The target is the type I restriction-modification system subunit M N-terminal domain-containing protein from Thiolapillus sp.

Target sequence: MNQKNLDTEIWAVADLLRGDFKQSEFGKIILPFTVLRRLECVLEPTREAVLEQYEAIRNDDLDQDLILPGIARAPFYNTSKFSLATLGSTSTRHNLEEYISRFSANARQIFDEFSFSNWIDKLDQHDLLYLVVKEFRGIDLHPDR

Starting minibinder: MKKDKRRKEKDEEEIEILEELIEMLKKIIKKAKSKGNTKAIAILADLLDILEELIRRRKKKRR

Structure prediction before any mutation:
């Protein structure tokens, strides 16, 4: 399966940002999206199984943090039906924030350290958010490569 | 000569972006260790390895 390379997309995103952001700000945008795409790729092989288990237990008095990482085969999980490919061009900011909010707390803390919500808002204000999402959604960051 | 200068400036910018990403990621990993978020550290370390390999390849091309 041919997917976009990370280094190609880093440069494409830098070109998109150059007119509206300072070069010192590029990494503050690029890194959180790179992390987000990496986490998405790590979770992809087990995504369906995690979503099925989540739906089976969501109304139970069970600790999801004890159950879902084992099914995800990762130290974190996400219970959203969104992916970067499915955020759409309408309501992109809302859908992306919903997607991020469905990560387990240990992954969400990473995005808090980036102040990612603030950079998402700035990208949306410049009409760049969807364009940046498009650059990252096809990057091959699967761990078996 | 003009082509060499533009290529050199582009290569330097790309290396600077990668260096910044690596520095930021190392800071986040350090914070994750201090907060005890050890499960996330493995994923971030994997990404750090990817970025360090990219910067190594870029510096090789420059030579």
């Amino acid at each position: 399966m041919n997917q976009k390379n990370l280094d190609t997309e880093i440069w494409a995103v830098a070109d998109l940002l150059r007119g509206d952001f300072k070069q010192s700000e590029f990494g503050k945008i690029i890194l959180p999206f790179t992390v987000l795409r990496r986490l998405e790729c790590v979770l992809e092989p087990t995504r369906e199984a995690v979503l099925e288990q989540y739906e089976a237990i969501r109304n139970d008095d069970l600790d999801q943090d004890l159950i879902l990482p084992g099914i995800a085969r990762a130290p974190f999980y996400n219970t959203s039906k969104f992916s970067l490919a499915t955020l759409g061009s309408t309501s992109t900011r809302h859908n992306l924030e919903e997607y991020i909010s469905r990560f387990s707390a240990n992954a969400r803390q990473i995005f808090d350290e980036f102040s990612f919500s603030n950079w998402i808002d700035k990208l949306d204000q410049h009409d760049l958010l969807y364009l940046v999402v498009k650059e990252f959604r096809g990057i091959d960051l699967h761990p078996d490569r | 000569m003009k082509k060499d200068k533009r290529r050199k400036e582009k290569d330097e910018e790309e290396i600077e972006i990668l260096e910044e990403l690596i520095e930021m990621l190392k800071k986040i990993i350090k914070k994750a260790k201090s907060k005890g978020n050890t499960k996330a550290i493995a994923i971030l370390a994997d990404l750090l390895d990817i970025l360090e390999e990219l910067i190594r390849r870029r510096k090789k091309k420059r030579r």

Every structure and binding outcome here is predicted from modeled complexes, not measured.

## L21A

Leu21, in the binder's first helix, rests against the target's Ile10, Gly27, Ile30 and Leu31. Does the L21A mutant lose predicted affinity?

Yes, it does, and the starting sequence remains the working design. The mutant has no reliably modeled placement, probably because alanine is too small to fill this hydrophobic patch.

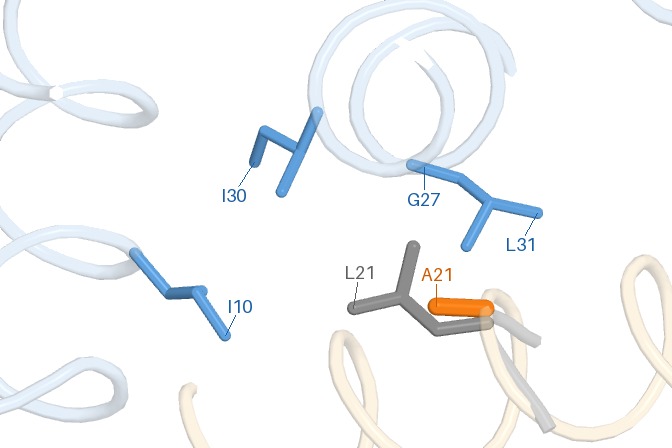
L21A beside target Ile10, Gly27, Ile30 and Leu31, with the old side chain gray, the new one orange and target residues blue. Here and below, any dashes link polar atoms that lie close in one sampled model; a bond that most other predictions lack is treated as absent in the text.

## K10R

The binder's Lys10, in the first helix, has no lasting contact with the target. Is K10R likely to strengthen binding?

Yes, the prediction improves, and this mutant becomes the working design. Arg10 lies against the target's Trp11, where its flat, charged end may suit the aromatic ring.

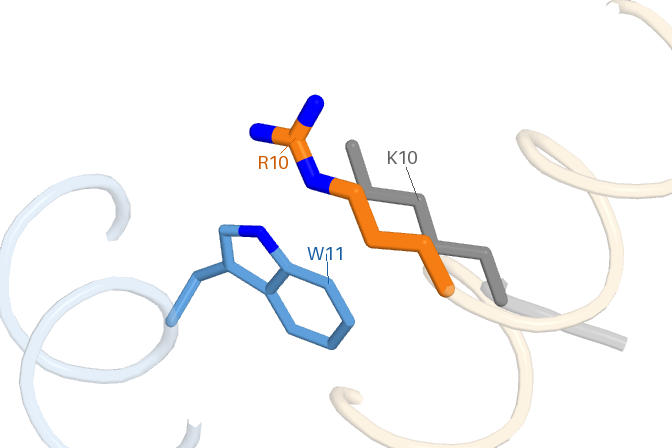
K10R near target Trp11.

## L25K

The binder's first-helix Leu25 meets the target's Leu31. Should L25K be a priority when choosing binders to make?

No, predicted binding falls sharply. The model cannot dock this mutant with confidence, plausibly because burying a charge against leucine is costly.

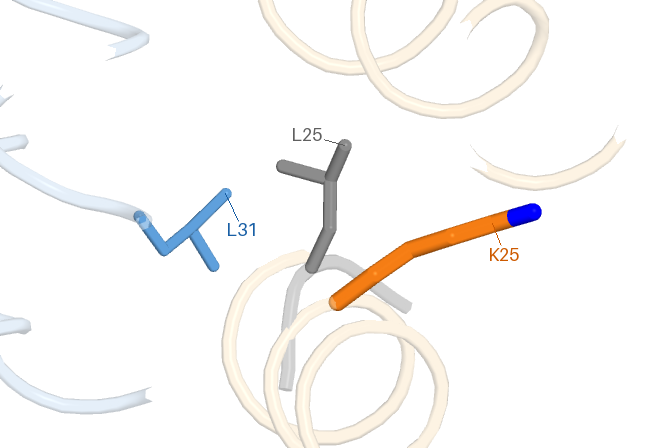
L25K near target Leu31.

## E14P

Glu14, in the binder's first helix, touches the target's Trp11 and sits near its similarly charged Asp7. Does E14P at least match the working design?

No, it is predicted to fall far short, and no dependable bound arrangement emerges. Proline lacks a backbone hydrogen-bond donor and probably distorts the helix.

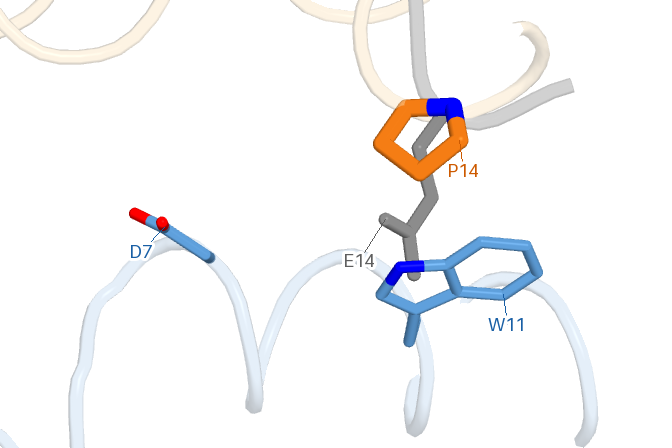
E14P near target Asp7 and Trp11.

## I43F

Ile43, in the binder's second helix, contacts the target's Leu39 and Phe76. Does I43F leave affinity unchanged?

No, predicted affinity rises greatly, and the change joins K10R in the working design. Phe43 keeps those neighbors and also reaches the target's Val35 and Arg38. The ring seems to fill the pocket better, outweighing a lost salt bridge between binder Asp46 and target Arg38.

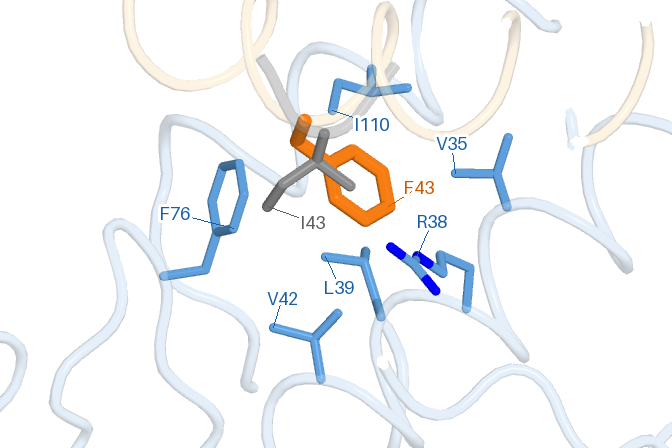
I43F among target Val35, Arg38, Leu39, Val42, Phe76 and Ile110.

## E14I

The binder's Glu14 still leans on the target's Trp11. Does the E14I mutant lose affinity?

No, predicted affinity is preserved, and without a gain the working design stands. Ile14 touches the target's Asp7 and Trp11. This suggests that proline's trouble lies in the backbone rather than in losing the charge.

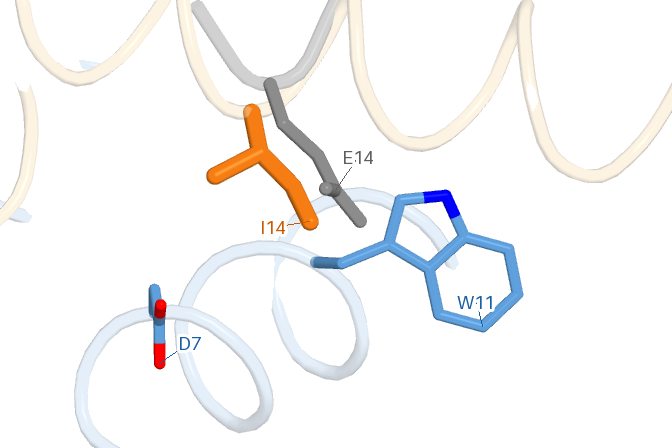
E14I near target Asp7 and Trp11.

## M24L

Met24, in the binder's first helix, covers the target's Gly27, Lys28 and Leu31. Is M24L likely to strengthen binding?

No, it is predicted to be neutral, so Met24 stays. Leucine keeps the contacts with Lys28 and Leu31 but leaves Gly27. Elsewhere, binder Leu21 gains target Ile10 while binder Leu47 loses target Arg38. Either hydrophobic side chain appears adequate.

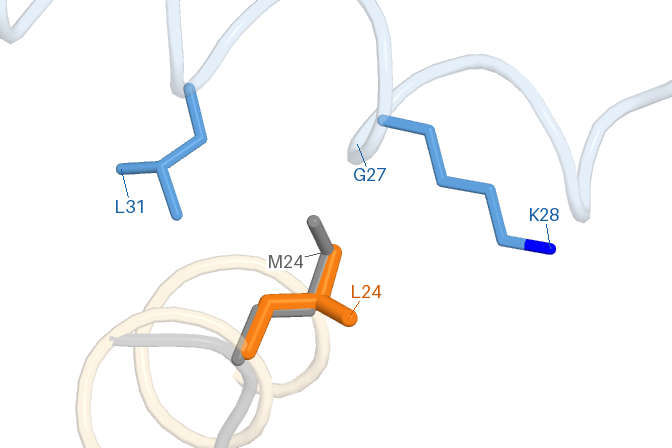
M24L beside target Gly27, Lys28 and Leu31.

## L21I

The binder's Leu21 now sits on the target's Gly27, Ile30 and Leu31. Does L21I deserve priority?

Not particularly, since computed binding is about the same. Isoleucine holds the same neighbors, while binder Ile17 picks up target Phe26 and binder Leu47 slips off target Arg38. Given the alanine result, hydrophobic bulk seems to matter more here than branching.

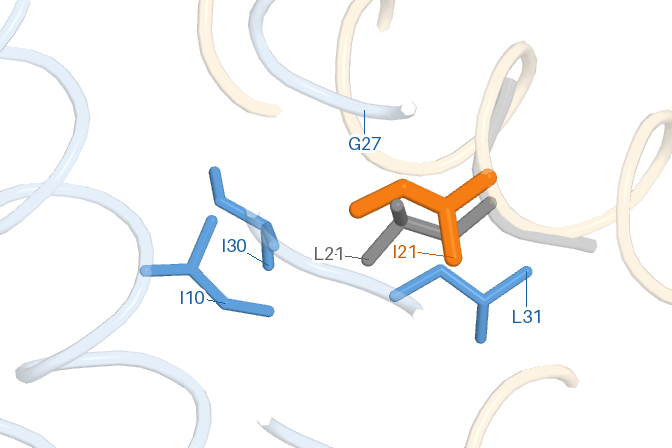
L21I beside target Ile10, Gly27, Ile30 and Leu31.

## E20K

Glu20, in the binder's first helix, only grazes the target's Gln23, Ser24 and Gly27. Is E20K at least as good as the working design?

Yes, it is predicted to match it, though not to replace it. Lys20 just brushes the target's Ser24, and binder Leu47 again loses target Arg38. Position 20 is probably too peripheral for its charge to matter.

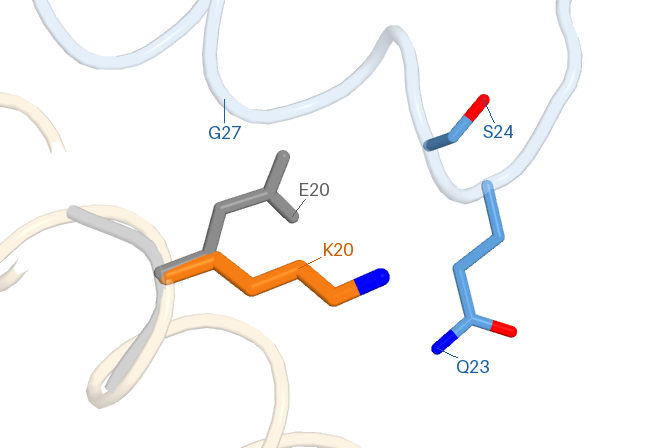
E20K near target Gln23, Ser24 and Gly27.

## F43M

The binder's Phe43 nestles among the target's Val35, Arg38, Leu39 and Phe76. Does F43M leave affinity intact?

No, predicted affinity drops, so Phe43 stays. Methionine reaches only Leu39 and Phe76, as isoleucine does. Binder Leu44 gains target Val35, but binder Leu47 loses target Arg38. The pocket apparently prefers a broad ring to either nonaromatic chain.

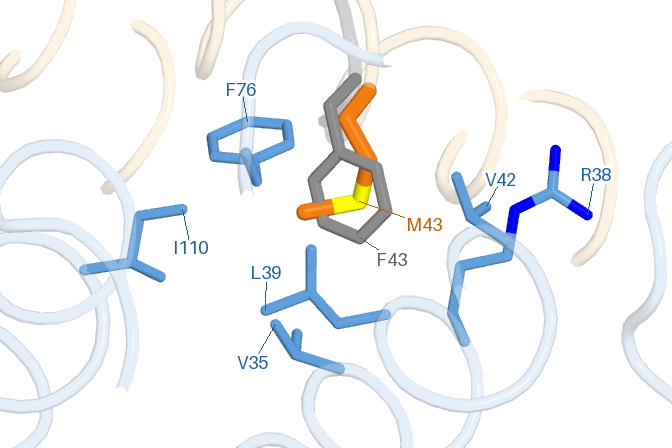
F43M among target Val35, Arg38, Leu39, Val42, Phe76 and Ile110.

## E13V

Glu13, in the binder's first helix, forms a salt bridge with the target's Arg18 and touches its Trp11 and Gln23. Does the E13V mutant lose affinity?

No, modeled affinity holds, and the working design is unchanged. Valine retains only the Trp11 contact. The salt bridge may be worth little because water competes for both charges.

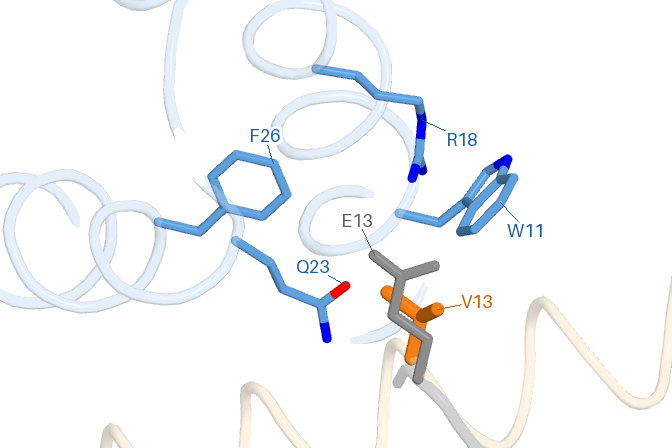
E13V near target Trp11, Arg18, Gln23 and Phe26.

## R57K

Arg57, in the binder's second helix, has no consistent partner on the target. Is R57K likely to strengthen binding?

No, the predicted effect is neutral, and Arg57 stays. Lys57 forms a hydrogen bond with the target's Gln3, but such a bond at the rim probably just replaces one with water.

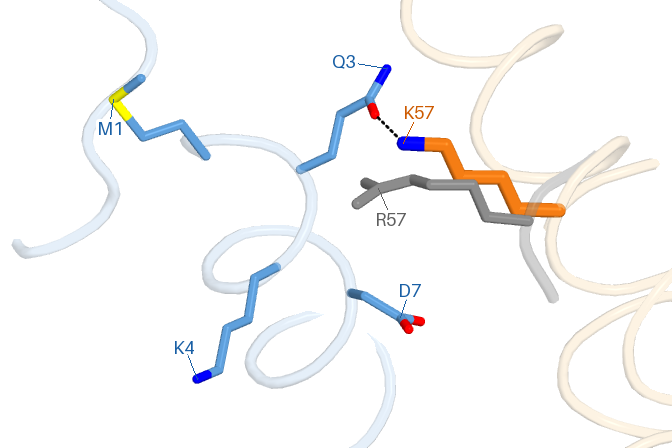
R57K near target Met1, Gln3, Lys4 and Asp7.

## I17L

The binder's first-helix Ile17 lies against the target's Ile10. Should I17L be made ahead of the others?

There is no particular reason to, as predicted binding is unchanged. Leu17 touches the target's Phe26 as well as Ile10, and binder Leu21 also reaches Ile10. The added contacts bring no clear benefit, perhaps because isoleucine already buries a similar surface.

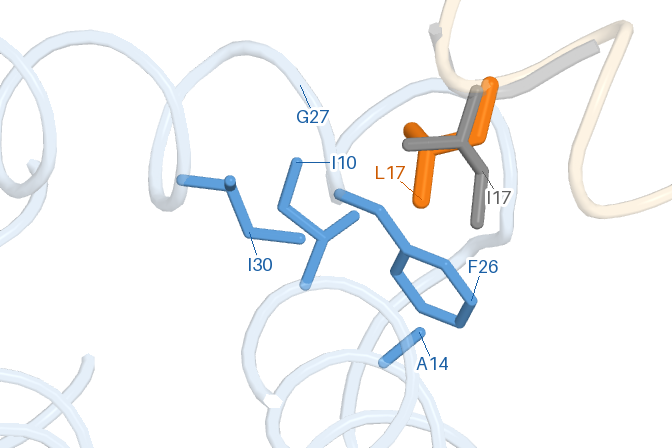
I17L near target Ile10, Ala14, Phe26, Gly27 and Ile30.

## L47A

Leu47, in the binder's second helix, presses on the target's Thr34, Val35 and Arg38. Does L47A clear the bar set by the working design?

No, its predicted binding is far weaker. Alanine makes no stable contact and likely leaves a cavity. The salt bridge between binder Asp46 and target Arg38 returns without rescuing it. Since other mutants tolerate Leu47 leaving Arg38, the packing against Thr34 and Val35 probably matters most.

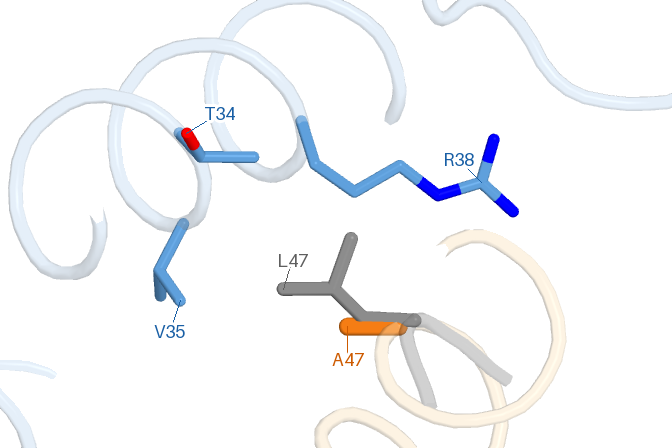
L47A beside target Thr34, Val35 and Arg38.

## K31E

The binder's first-helix Lys31 touches the target's Glu113 and forms a salt bridge with it. Does K31E leave affinity intact?

Yes, in the prediction it does, though Lys31 is kept. Glu31 still touches Glu113, now with like charges close together, and binder Leu47 loses target Arg38. The contacts do not explain why this costs so little.

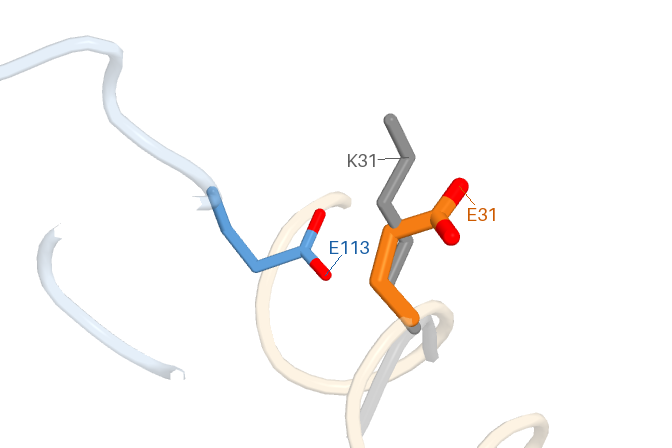
K31E near target Glu113.

## R58Q

Arg58, in the binder's second helix, is only marginally in contact with the target's Asp7. Does the R58Q mutant lose affinity?

No, predicted affinity is about level, and the change is not adopted. Gln58 forms a hydrogen bond with Asp7, while binder Glu13 loses target Trp11. Both shifts may be too peripheral to count.

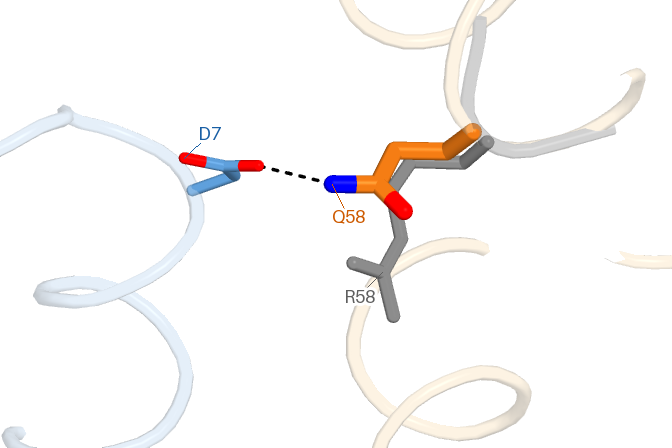
R58Q near target Asp7.

## L44V

The binder's second-helix Leu44 sits against the target's Ile110. Is L44V likely to strengthen binding?

No, it is predicted to weaken it greatly, so Leu44 stays. Valine scarcely reaches Ile110. Its shorter chain probably leaves a gap, and branching next to the backbone suits a helix less well.

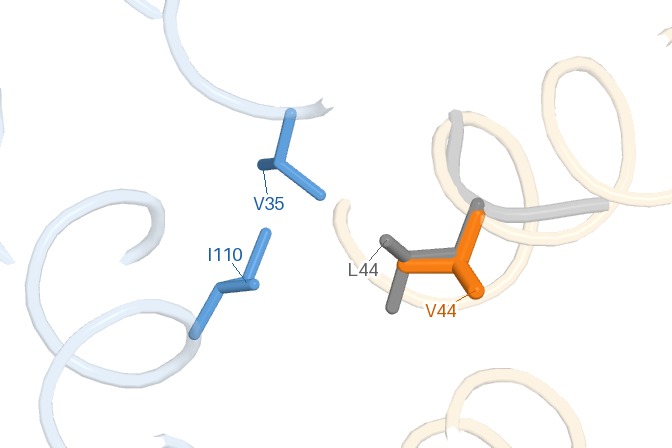
L44V near target Val35 and Ile110.

## E16S

Glu16, in the binder's first helix, forms a hydrogen bond with the target's Gln23. Is E16S worth prioritizing?

Not especially, because computed binding barely moves. Serine only skims Gln23, and binder Glu14 comes close to the like charge of target Asp7. The lost hydrogen bond seems dispensable, and the working design stands.

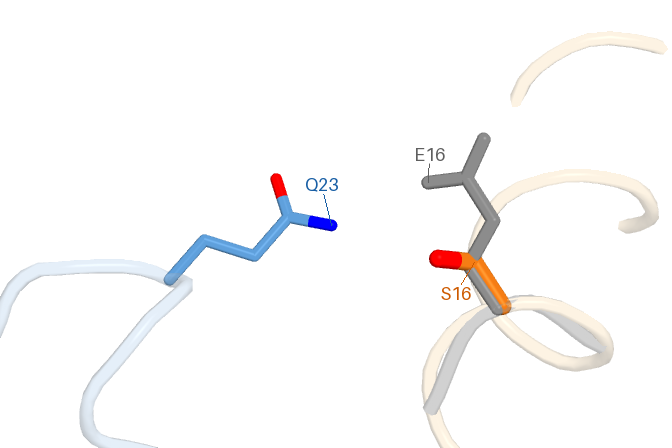
E16S near target Gln23.

## What the target wants

The best design carries K10R and I43F and is predicted to bind far better than the starting minibinder.

Final sequence: MKKDKRRKERDEEEIEILEELIEMLKKIIKKAKSKGNTKAIAFLADLLDILEELIRRRKKKRR

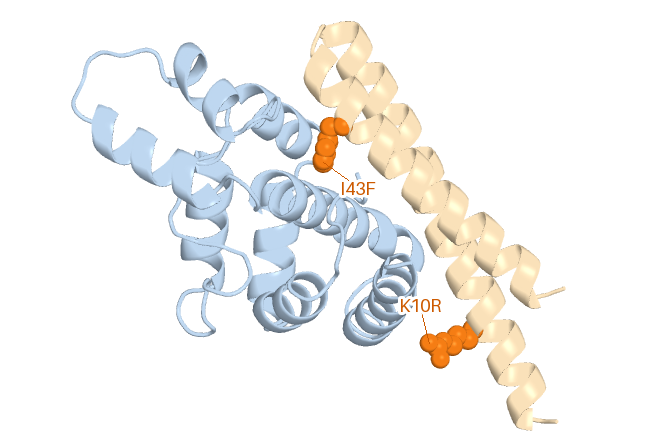
The final complex, with the target pale blue, the binder pale orange and the side chains changed from the start as orange spheres.

The predictions favor well-filled hydrophobic contacts from both binder helices. In the second helix, they favor phenylalanine at 43 among the target's Val35, Arg38, Leu39 and Phe76, leucine at 44 against its Ile110, and leucine at 47 over its Thr34 and Val35. In the first, leucine or isoleucine serves at 17 and 21, methionine or leucine at 24, and leucine is preferred to lysine at 25. Arginine at 10 adds a useful contact with the target's Trp11.

The polar binder positions 13, 16, 20, 31, 57 and 58 each tolerate the single change tried, and 14 accepts isoleucine, so individual salt bridges and hydrogen bonds appear to count for less than packing. The predictions argue against shrinking residues 21, 44 or 47, giving up the ring at 43, placing a charge at 25, or putting proline at 14.